Mutations in an antibody Fv directed at a T9SS sorting domain

A phenylalanine, set between an aspartate and a methionine on a β-strand, marks the site studied here on a T9SS type A sorting domain-containing protein from an Ignavibacteria bacterium. The structures and effects described are predictions from modelling, and none has been checked in the laboratory.

Target sequence: MHQNYPNPFNPRTIINNELRIKNFVVLKVYDIAGREVATLVNDFMPAGKHEVEFNAADLPSGVYFYTLRVTSGQALKAGELEKTLRMVVVR

Starting Fv: VH: QVQLKQSGAELVRPGASVKLSCKASGYSITYQPTNWLKKRPGQGLEWIARIQPIINYAYYNENFKDKATLTAEKSSSNVYMQLSSLTSEDSAVYFCARNPHRPNSDGPPFMDVWGTGTTVTVSS VL: DIVMTQSQKFMSTSGGDRVSITCKTSQNVNNNLAWFQQKPGQSPKLLIYSASNRHTGVSDRFTGSGSGTEFIFTISYAQSEDLADYFCHQYYAEHRTFGAGTKLELK

A model of the two together, with the target as the first chain:
């Protein structure tokens, strides 16, 4: 998972992710208080590069965090991977 | 309120195609996948496919890969399933159902809201 | 594909009794197992998810148990409004599958 671009942004940004194999993916956005404000992905994703658009038009300006969790697929070896990055909404 | 409204019954000829619709209200279809399922009398439910518009991707049951095609129209909150090369085996009730996302919730991650079903009858 | 087996196609009740329905899976699905109710002419209704968790608004007369490959759904006091088809569903795999169902009928 890479830093979103643009950052800062108004109101749209792209979160890029690459999977080597199919995995179950949870991509969530949190405010600075740790409250979940969006779930962008909560499903299996195919292998490859993915662009996930986030539209923050209904959110106030400020600092937000997005967390990607990747868990094992059905019958394959996999580890849980979690990464959190910071993004800035400018209105 | 969260609802899925499905298009009306279809009577179609063998070999034709039909496009079924599922209109969502009260939530965004962009972030919450929509499943399609088939129910025939005397048989269990069959999962056909689901579409996840946020990544522009659809997941298909291998048995339906050449039969069904899912699309989504975000502006109208519609999800569509096209069934091609219809035969009598395709006569069934077809349901759409959403997989919710639930911020800060342990609720069910699947099929919590269902459409009313669309009956497709393929004439002989 | 994960095969879902409900051994009883029909079950009978005289009302007020305890009814139990078993679902076996061909592979381990952990607790990713749900139970649905479907009445004639209606869409399916989710009752139980994660093997034992009741969905919002579902009566506590409905319970689920089990893990792995064997699961049980129980109605503690069967009532006339409980006459329906009941089927299990696994959501462990990307390819979702369902049991063929058990029809609860009046004796």
């Amino acid at each position: 998972m890479h830093q979103n671009y643009p950052n800062p942004f108004n109101p749209r940004t792209i979160i890029n992710n690459e999977l080597r194999i199919k995995n179950f993916v949870v991509l969530k956005v949190y405010d600075i208080a740790g409250r979940e404000v969006a779930t962008l992905v909560n499903d299996f994703m195919p292998a490859g590069k993915h662009e996930v658009e986030f539209n923050a038009a209904d959110l106030p300006s400020g600092v937000y965090f997005y967390t990607l969790r990747v868990t094992s697929g059905q019958a394959l070896k996999a580890g849980e991977l979690e990464k959190t990055l910071r993004m800035v909404v400018v209105r | 309120q969260v609802q899925l409204k499905q298009s009306g019954a279809e009577l179609v000829r063998p070999g034709a195609s039909v496009k079924l619709s599922c209109k969502a209200s009260g939530y965004s279809i962009t972030y919450q996948p929509t499943n399609w399922l088939k129910k025939r009398p005397g048989q269990g439910l069959e999962w056909i496919a689901r579409i996840q518009p946020i990544i522009n991707y659809a997941y298909y049951n291998e048995n339906f890969k050449d039969k069904a095609t899912l699309t989504a129209e975000k502006s109208s909150s519609n999800v569509y399933m096209q069934l091609s090369s219809l035969t009598s085996e395709d006569s069934a009730v077809y349901f759409c159902a959403r997989n919710p996302h639930r911020p800060n919730s342990d609720g069910p991650p699947f099929m919590d809201v269902w459409g009313t079903g669309t009956t497709v009858t393929v004439s002989s | 594909d994960i095969v879902m087996t409900q051994s009883q196609k029909f079950m009978s009740t005289s009302g007020g009794d305890r009814v139990s329905i078993t679902c076996k899976t061909s592979q381990n699905v952990n607790n990713n197992l749900a139970w649905f109710q479907q009445k004639p002419g209606q869409s399916p209704k989710l009752l139980i998810y994660s093997a034992s968790n009741r969905h919002t608004g579902v009566s506590d007369r409905f319970t689920g148990s089990g893990s792995g490959t064997e699961f049980i759904f129980t109605i503690s006091y069967a009532q006339s409004e409980d006459l329906a088809d009941y089927f299990c569903h696994q959501y462990y795999a990307e390819h979702r599958t369902f049991g063929a169902g058990t029809k609860l009928e009046l004796k």

Numbering is sequential along each chain. Antibody residues are marked VH or VL, and unmarked residues belong to the target. Each mutant was compared with the template, the best design up to that point.

The first mutant was VH P103K + VL A93Y + VL E94Y. VH Pro103 lay against Glu36, VL Ala93 grazed Phe44, and VL Glu94 contacted Phe44 and formed a salt bridge with Lys22. Computed binding went down. No reliable pose emerged, and although tyrosine cannot keep the salt bridge, the three effects could not be separated.

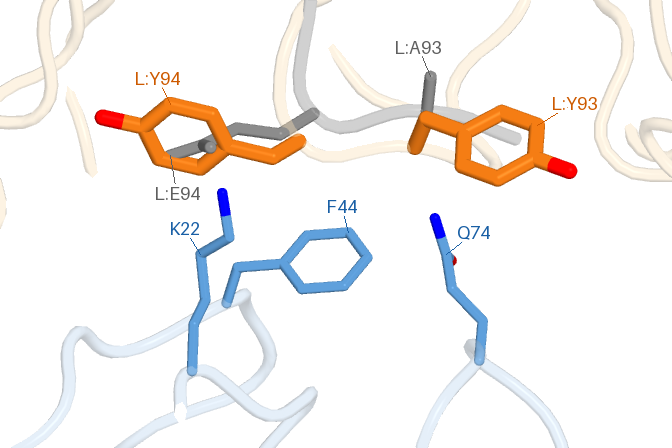
VL E94Y and VL A93Y near Lys22, Phe44 and Gln74, with old side chains in gray, new ones in orange and target residues in blue. The close-ups each come from a single predicted structure, whose polar contacts are dashed; the discussion ignores those that don't recur across predictions.

VH I54R + VH I55A + VL E94Y replaced two CDR-H2 isoleucines, which rested on Val52 and Met45 respectively, and the same glutamate. The calculation strongly disfavored it. The pose was again uncertain. A charged side chain and a very short one may have suited this hydrophobic patch poorly, compounding the loss of the salt bridge.

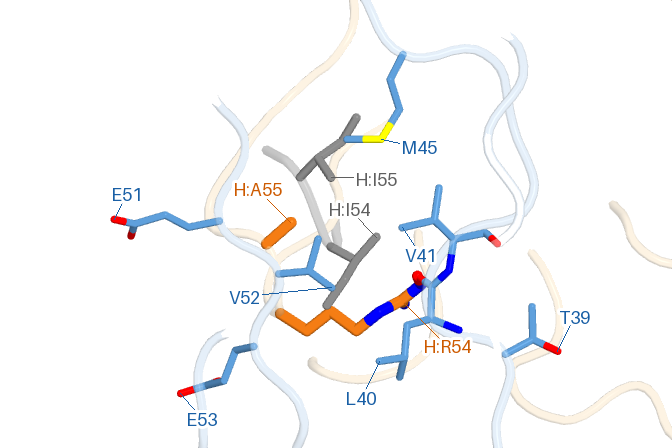
VH I54R and VH I55A with target residues including Leu40, Val41, Met45 and Val52.

VL Y92W enlarged a CDR-L3 residue that only brushed Phe44 and Gln74. Predicted affinity was essentially unchanged, and the template was kept. The tryptophan met Gln74 and Ala75 and made a backbone hydrogen bond to Gln74, while VH Gln52 reached Asp43, but these additions brought no net gain.

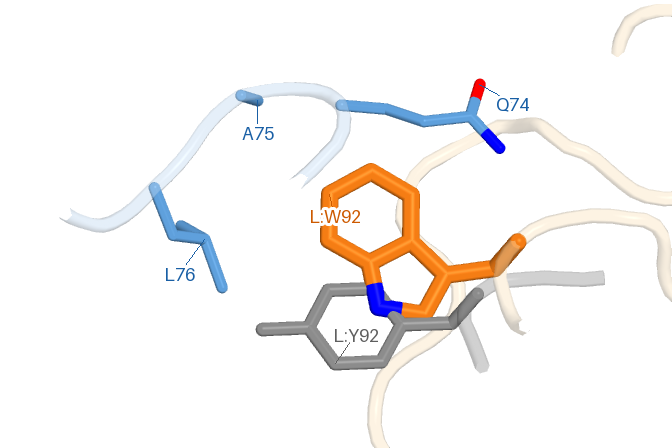
VL Y92W beside Gln74, Ala75 and Leu76.

VH Y57G removed the ring that lay against Pro46. This was expected to reduce affinity. The mutant could not be placed with confidence. Aromatic rings pair well with proline, and glycine probably sacrificed that contact while loosening the loop.

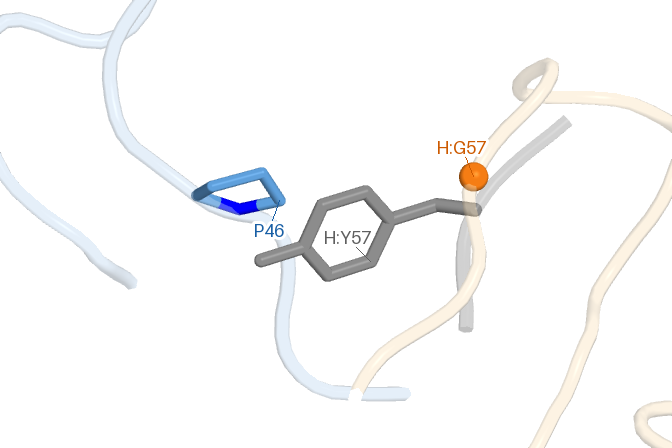
VH Y57G next to Pro46.

In VH Y31E + VH I55M + VH Y59H, the original residues contacted Leu40, Met45 and Phe44, respectively, and VH Tyr59 also hydrogen-bonded to the Phe44 backbone. Computed binding rose, and this mutant became the template. The pose shifted. VH Glu31 only skimmed Thr39, VH Met55 spanned Val41 and Met45, and VH His59 kept both Phe44 interactions while adding contact and a hydrogen bond with Asp43. Elsewhere, VH Lys74 paired with Glu53, VH Gln52 bonded to the Leu40 backbone, and VH Ser105 made a backbone hydrogen bond to Lys28. This comparison alone could not credit any one mutation.

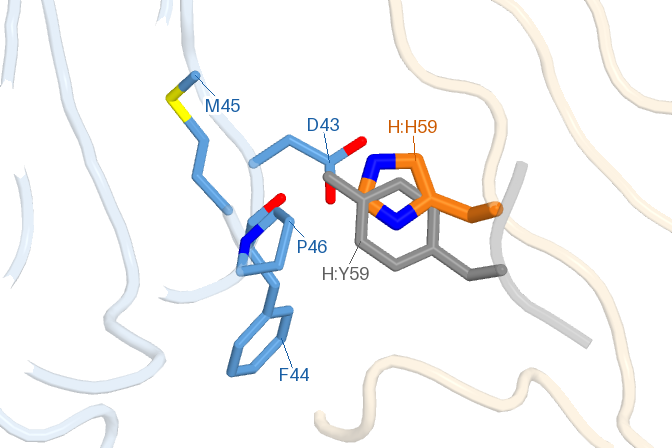
VH Y59H alongside Asp43, Phe44, Met45 and Pro46.

Next came VH I54L + VH R102Q + VH S105G. VH Ile54 sat against Leu40, Val52 and Glu53, sharing a main-chain hydrogen bond with the last. VH Arg102 lightly touched Lys28 and Glu36, and VH Ser105 had its bond to Lys28. The combination was disfavored by the calculation. The leucine retained only Leu40, the glutamine made no lasting contact, and the glycine lost the bond. The β-branched shape of isoleucine may fit here better, though the CDR-H3 mutations could also account for the decline.

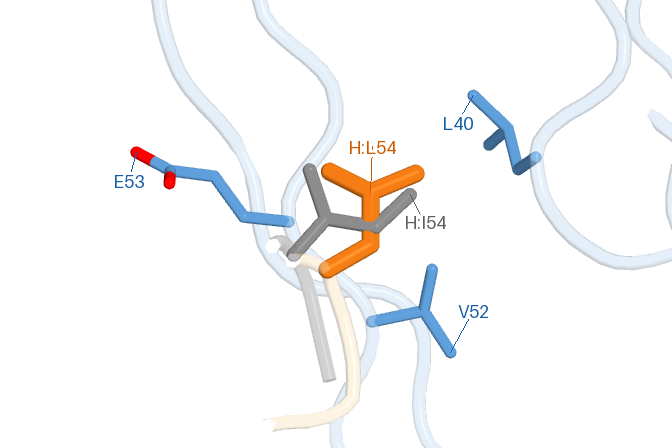
VH I54L with Leu40, Val52 and Glu53.

VH H59Y restored tyrosine in place of the histidine that engaged Asp43 and Phe44. Computed binding fell. No dependable pose was found, but this single reversion showed that the calculation preferred histidine in the new template, perhaps for its smaller, polar ring.

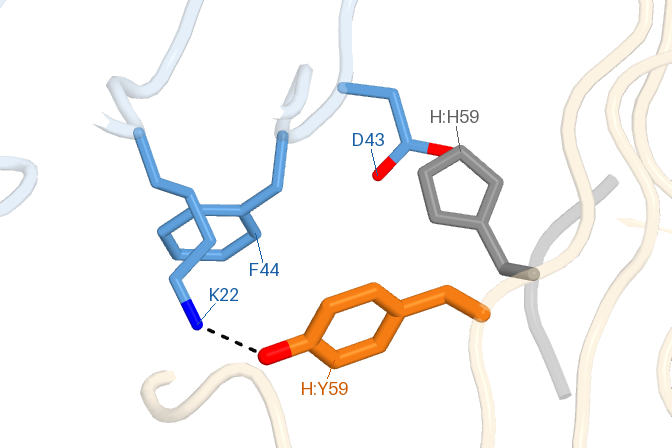
VH H59Y near Lys22, Asp43 and Phe44.

VL L33V shortened a CDR-L1 residue with no persistent target contact. The calculation was indifferent, and the mutation was not retained. The valine likewise stayed clear of the target.

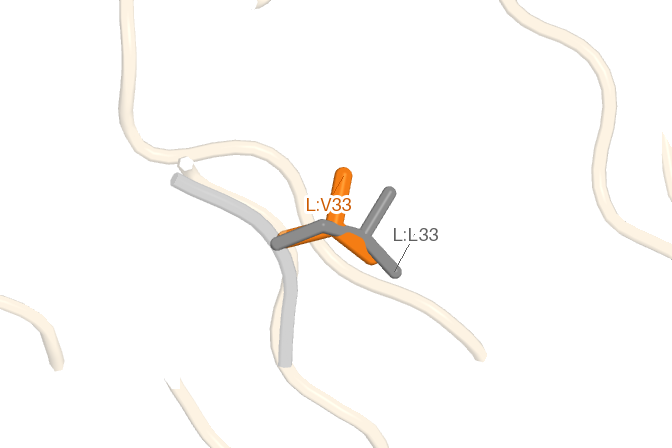
VL L33V, with no target residue near enough to be drawn.

VH Y57E + VH D106L + VH P108V altered the tyrosine on Pro46, an aspartate salt-bridged to Lys28 and Arg69, and a proline lying on Phe24. A large reduction in affinity was predicted. The binding mode became uncertain. Giving up two proline–aromatic contacts and the charge pairing together is a plausible cause.

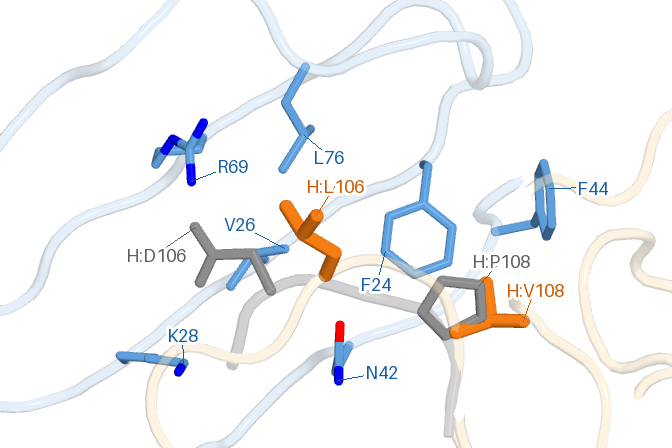
VH D106L and VH P108V laid onto the template's pose, with target residues including Phe24, Val26, Lys28 and Arg69.

VH G107D added a side chain to a CDR-H3 glycine that made a backbone hydrogen bond to Asn42. It was expected to enhance affinity and was carried forward. That bond persisted and VH Arg102 gained a backbone hydrogen bond to Lys28, while the salt bridges from VH Lys74 to Glu53 and from VH Asp106 to Lys28 disappeared. These contacts did not clearly explain the gain, which may reflect a less flexible loop.

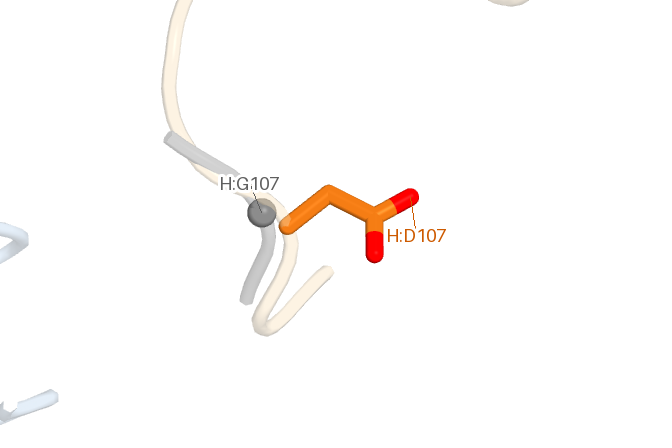
VH G107D, shown without target residues because none is close enough to be drawn.

VH E31K reversed the charge of a residue in marginal contact with Thr39. The calculation disfavored it. The lysine touched Thr39 just as lightly, so direct contacts offered no explanation, although longer-range electrostatics might.

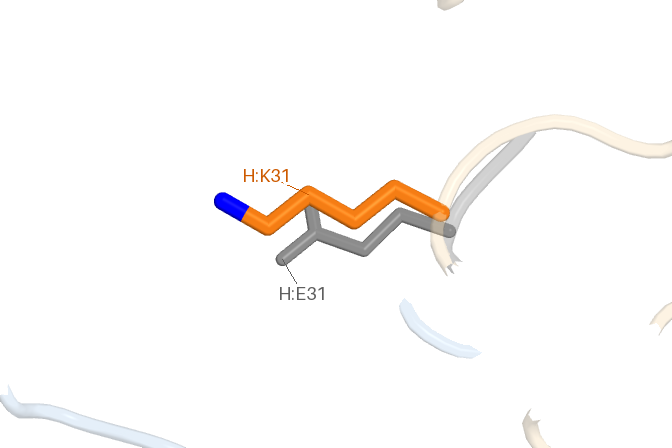
VH E31K, with no target residue within drawing range.

VH D107G + VL Y92L + VL E94L replaced the aspartate bonded to Asn42, the tyrosine grazing Phe44, and the glutamate that contacted Phe44 and paired with Lys22. Computed binding dropped sharply. The Asn42 bond survived and VL Leu94 still met Phe44, but the salt bridge was gone, VL Leu92 had no stable contact, and VH His59 left Asp43. Undoing VH G107D probably contributed, as may the loss of the charge facing Lys22.

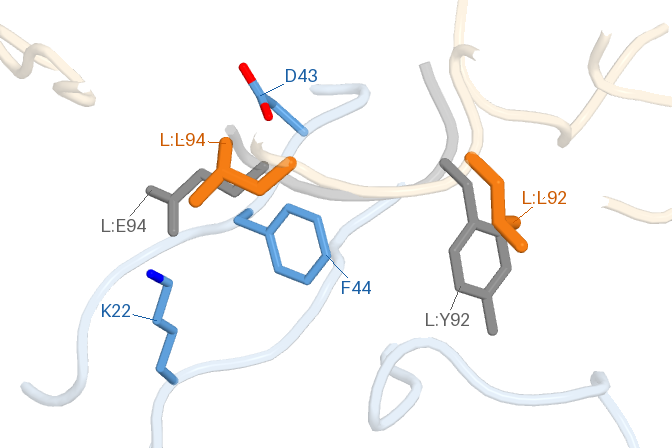
VL E94L and VL Y92L near Lys22, Asp43 and Phe44.

VH H59F put a nonpolar ring in place of the histidine hydrogen-bonded to Asp43 and the Phe44 backbone. Affinity was expected to decrease. The phenylalanine lay against Phe44 but made neither bond. Since tyrosine was also disfavored, the position appeared to need a ring that is both compact and able to hydrogen-bond.

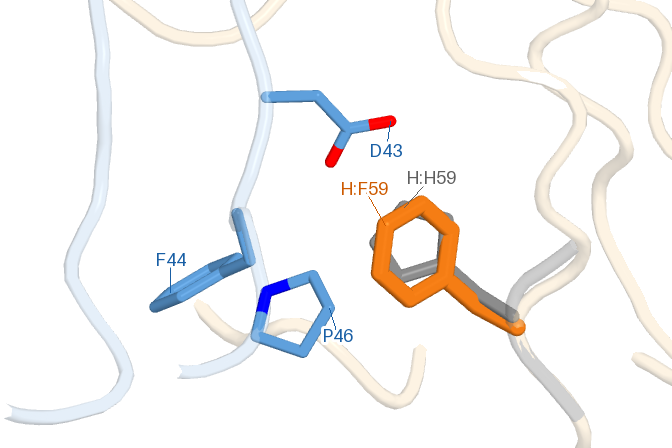
VH H59F with Asp43, Phe44 and Pro46.

VH P109A changed a proline at the fringe of Asn42. Computed binding stayed about level, and the template stood. The alanine made the same faint contact, suggesting that the ring mattered little.

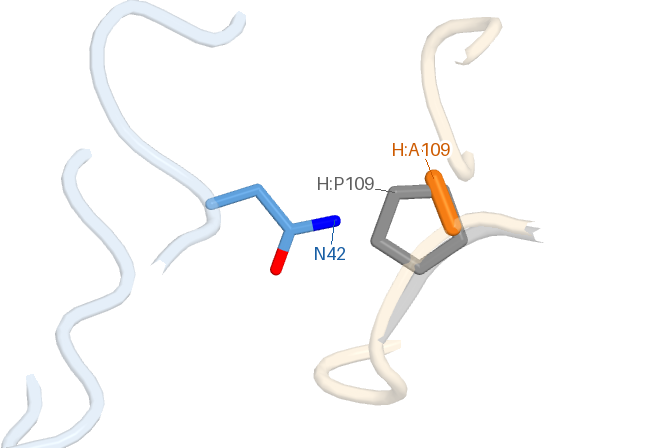
VH P109A beside Asn42.

VH Q52L replaced a glutamine that, in this template, only brushed Val41. The calculation favored it, and it was adopted. The leucine settled against Asp43, while VH His59 lost its hydrogen bond to that residue. Closer packing presumably outweighed the loss, implying that this bond was dispensable once leucine was present.

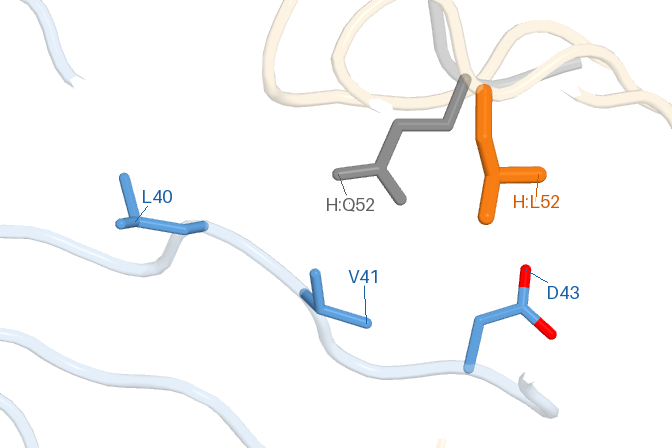
VH Q52L among Leu40, Val41 and Asp43.

This mutant was the best overall, carrying VH Y31E + VH Q52L + VH I55M + VH Y59H + VH G107D. Its interface was modelled with confidence, and its predicted binding was far stronger than that of the starting Fv.

Final Fv: VH: QVQLKQSGAELVRPGASVKLSCKASGYSITEQPTNWLKKRPGQGLEWIARILPIMNYAHYNENFKDKATLTAEKSSSNVYMQLSSLTSEDSAVYFCARNPHRPNSDDPPFMDVWGTGTTVTVSS VL: DIVMTQSQKFMSTSGGDRVSITCKTSQNVNNNLAWFQQKPGQSPKLLIYSASNRHTGVSDRFTGSGSGTEFIFTISYAQSEDLADYFCHQYYAEHRTFGAGTKLELK

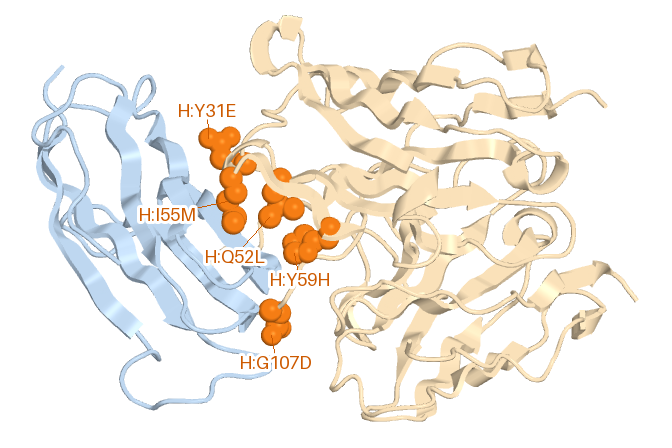
The final complex, with the target in pale blue, the Fv in pale orange and side chains that differ from the start as orange spheres.

Overall, the predictions favored a binder that covers the target's strands with CDR-H2 and CDR-H3. Single mutations supported leucine at VH 52 against Asp43, tyrosine at VH 57 on Pro46, histidine at VH 59 on Phe44 and its backbone, aspartate over glycine at VH 107, and glutamate over lysine at VH 31. Evidence from combined mutations pointed less firmly to hydrophobic side chains at VH 54 (isoleucine on Leu40 and Val52) and VH 55 (methionine on Val41, Met45 and His50), and to proline at VH 108 on Phe24. The favored design also kept CDR-H3 backbone hydrogen bonds to Lys28, Glu36 and Asn42, and salt bridges from VH Arg50 to Asp43, VH Asp106 to Arg69 and VL Glu94 to Lys22. The calculations argued against larger rings at VH 59 and glycine at VH 57, and every combination that removed the VL 94 or VH 106 carboxylate was disfavored.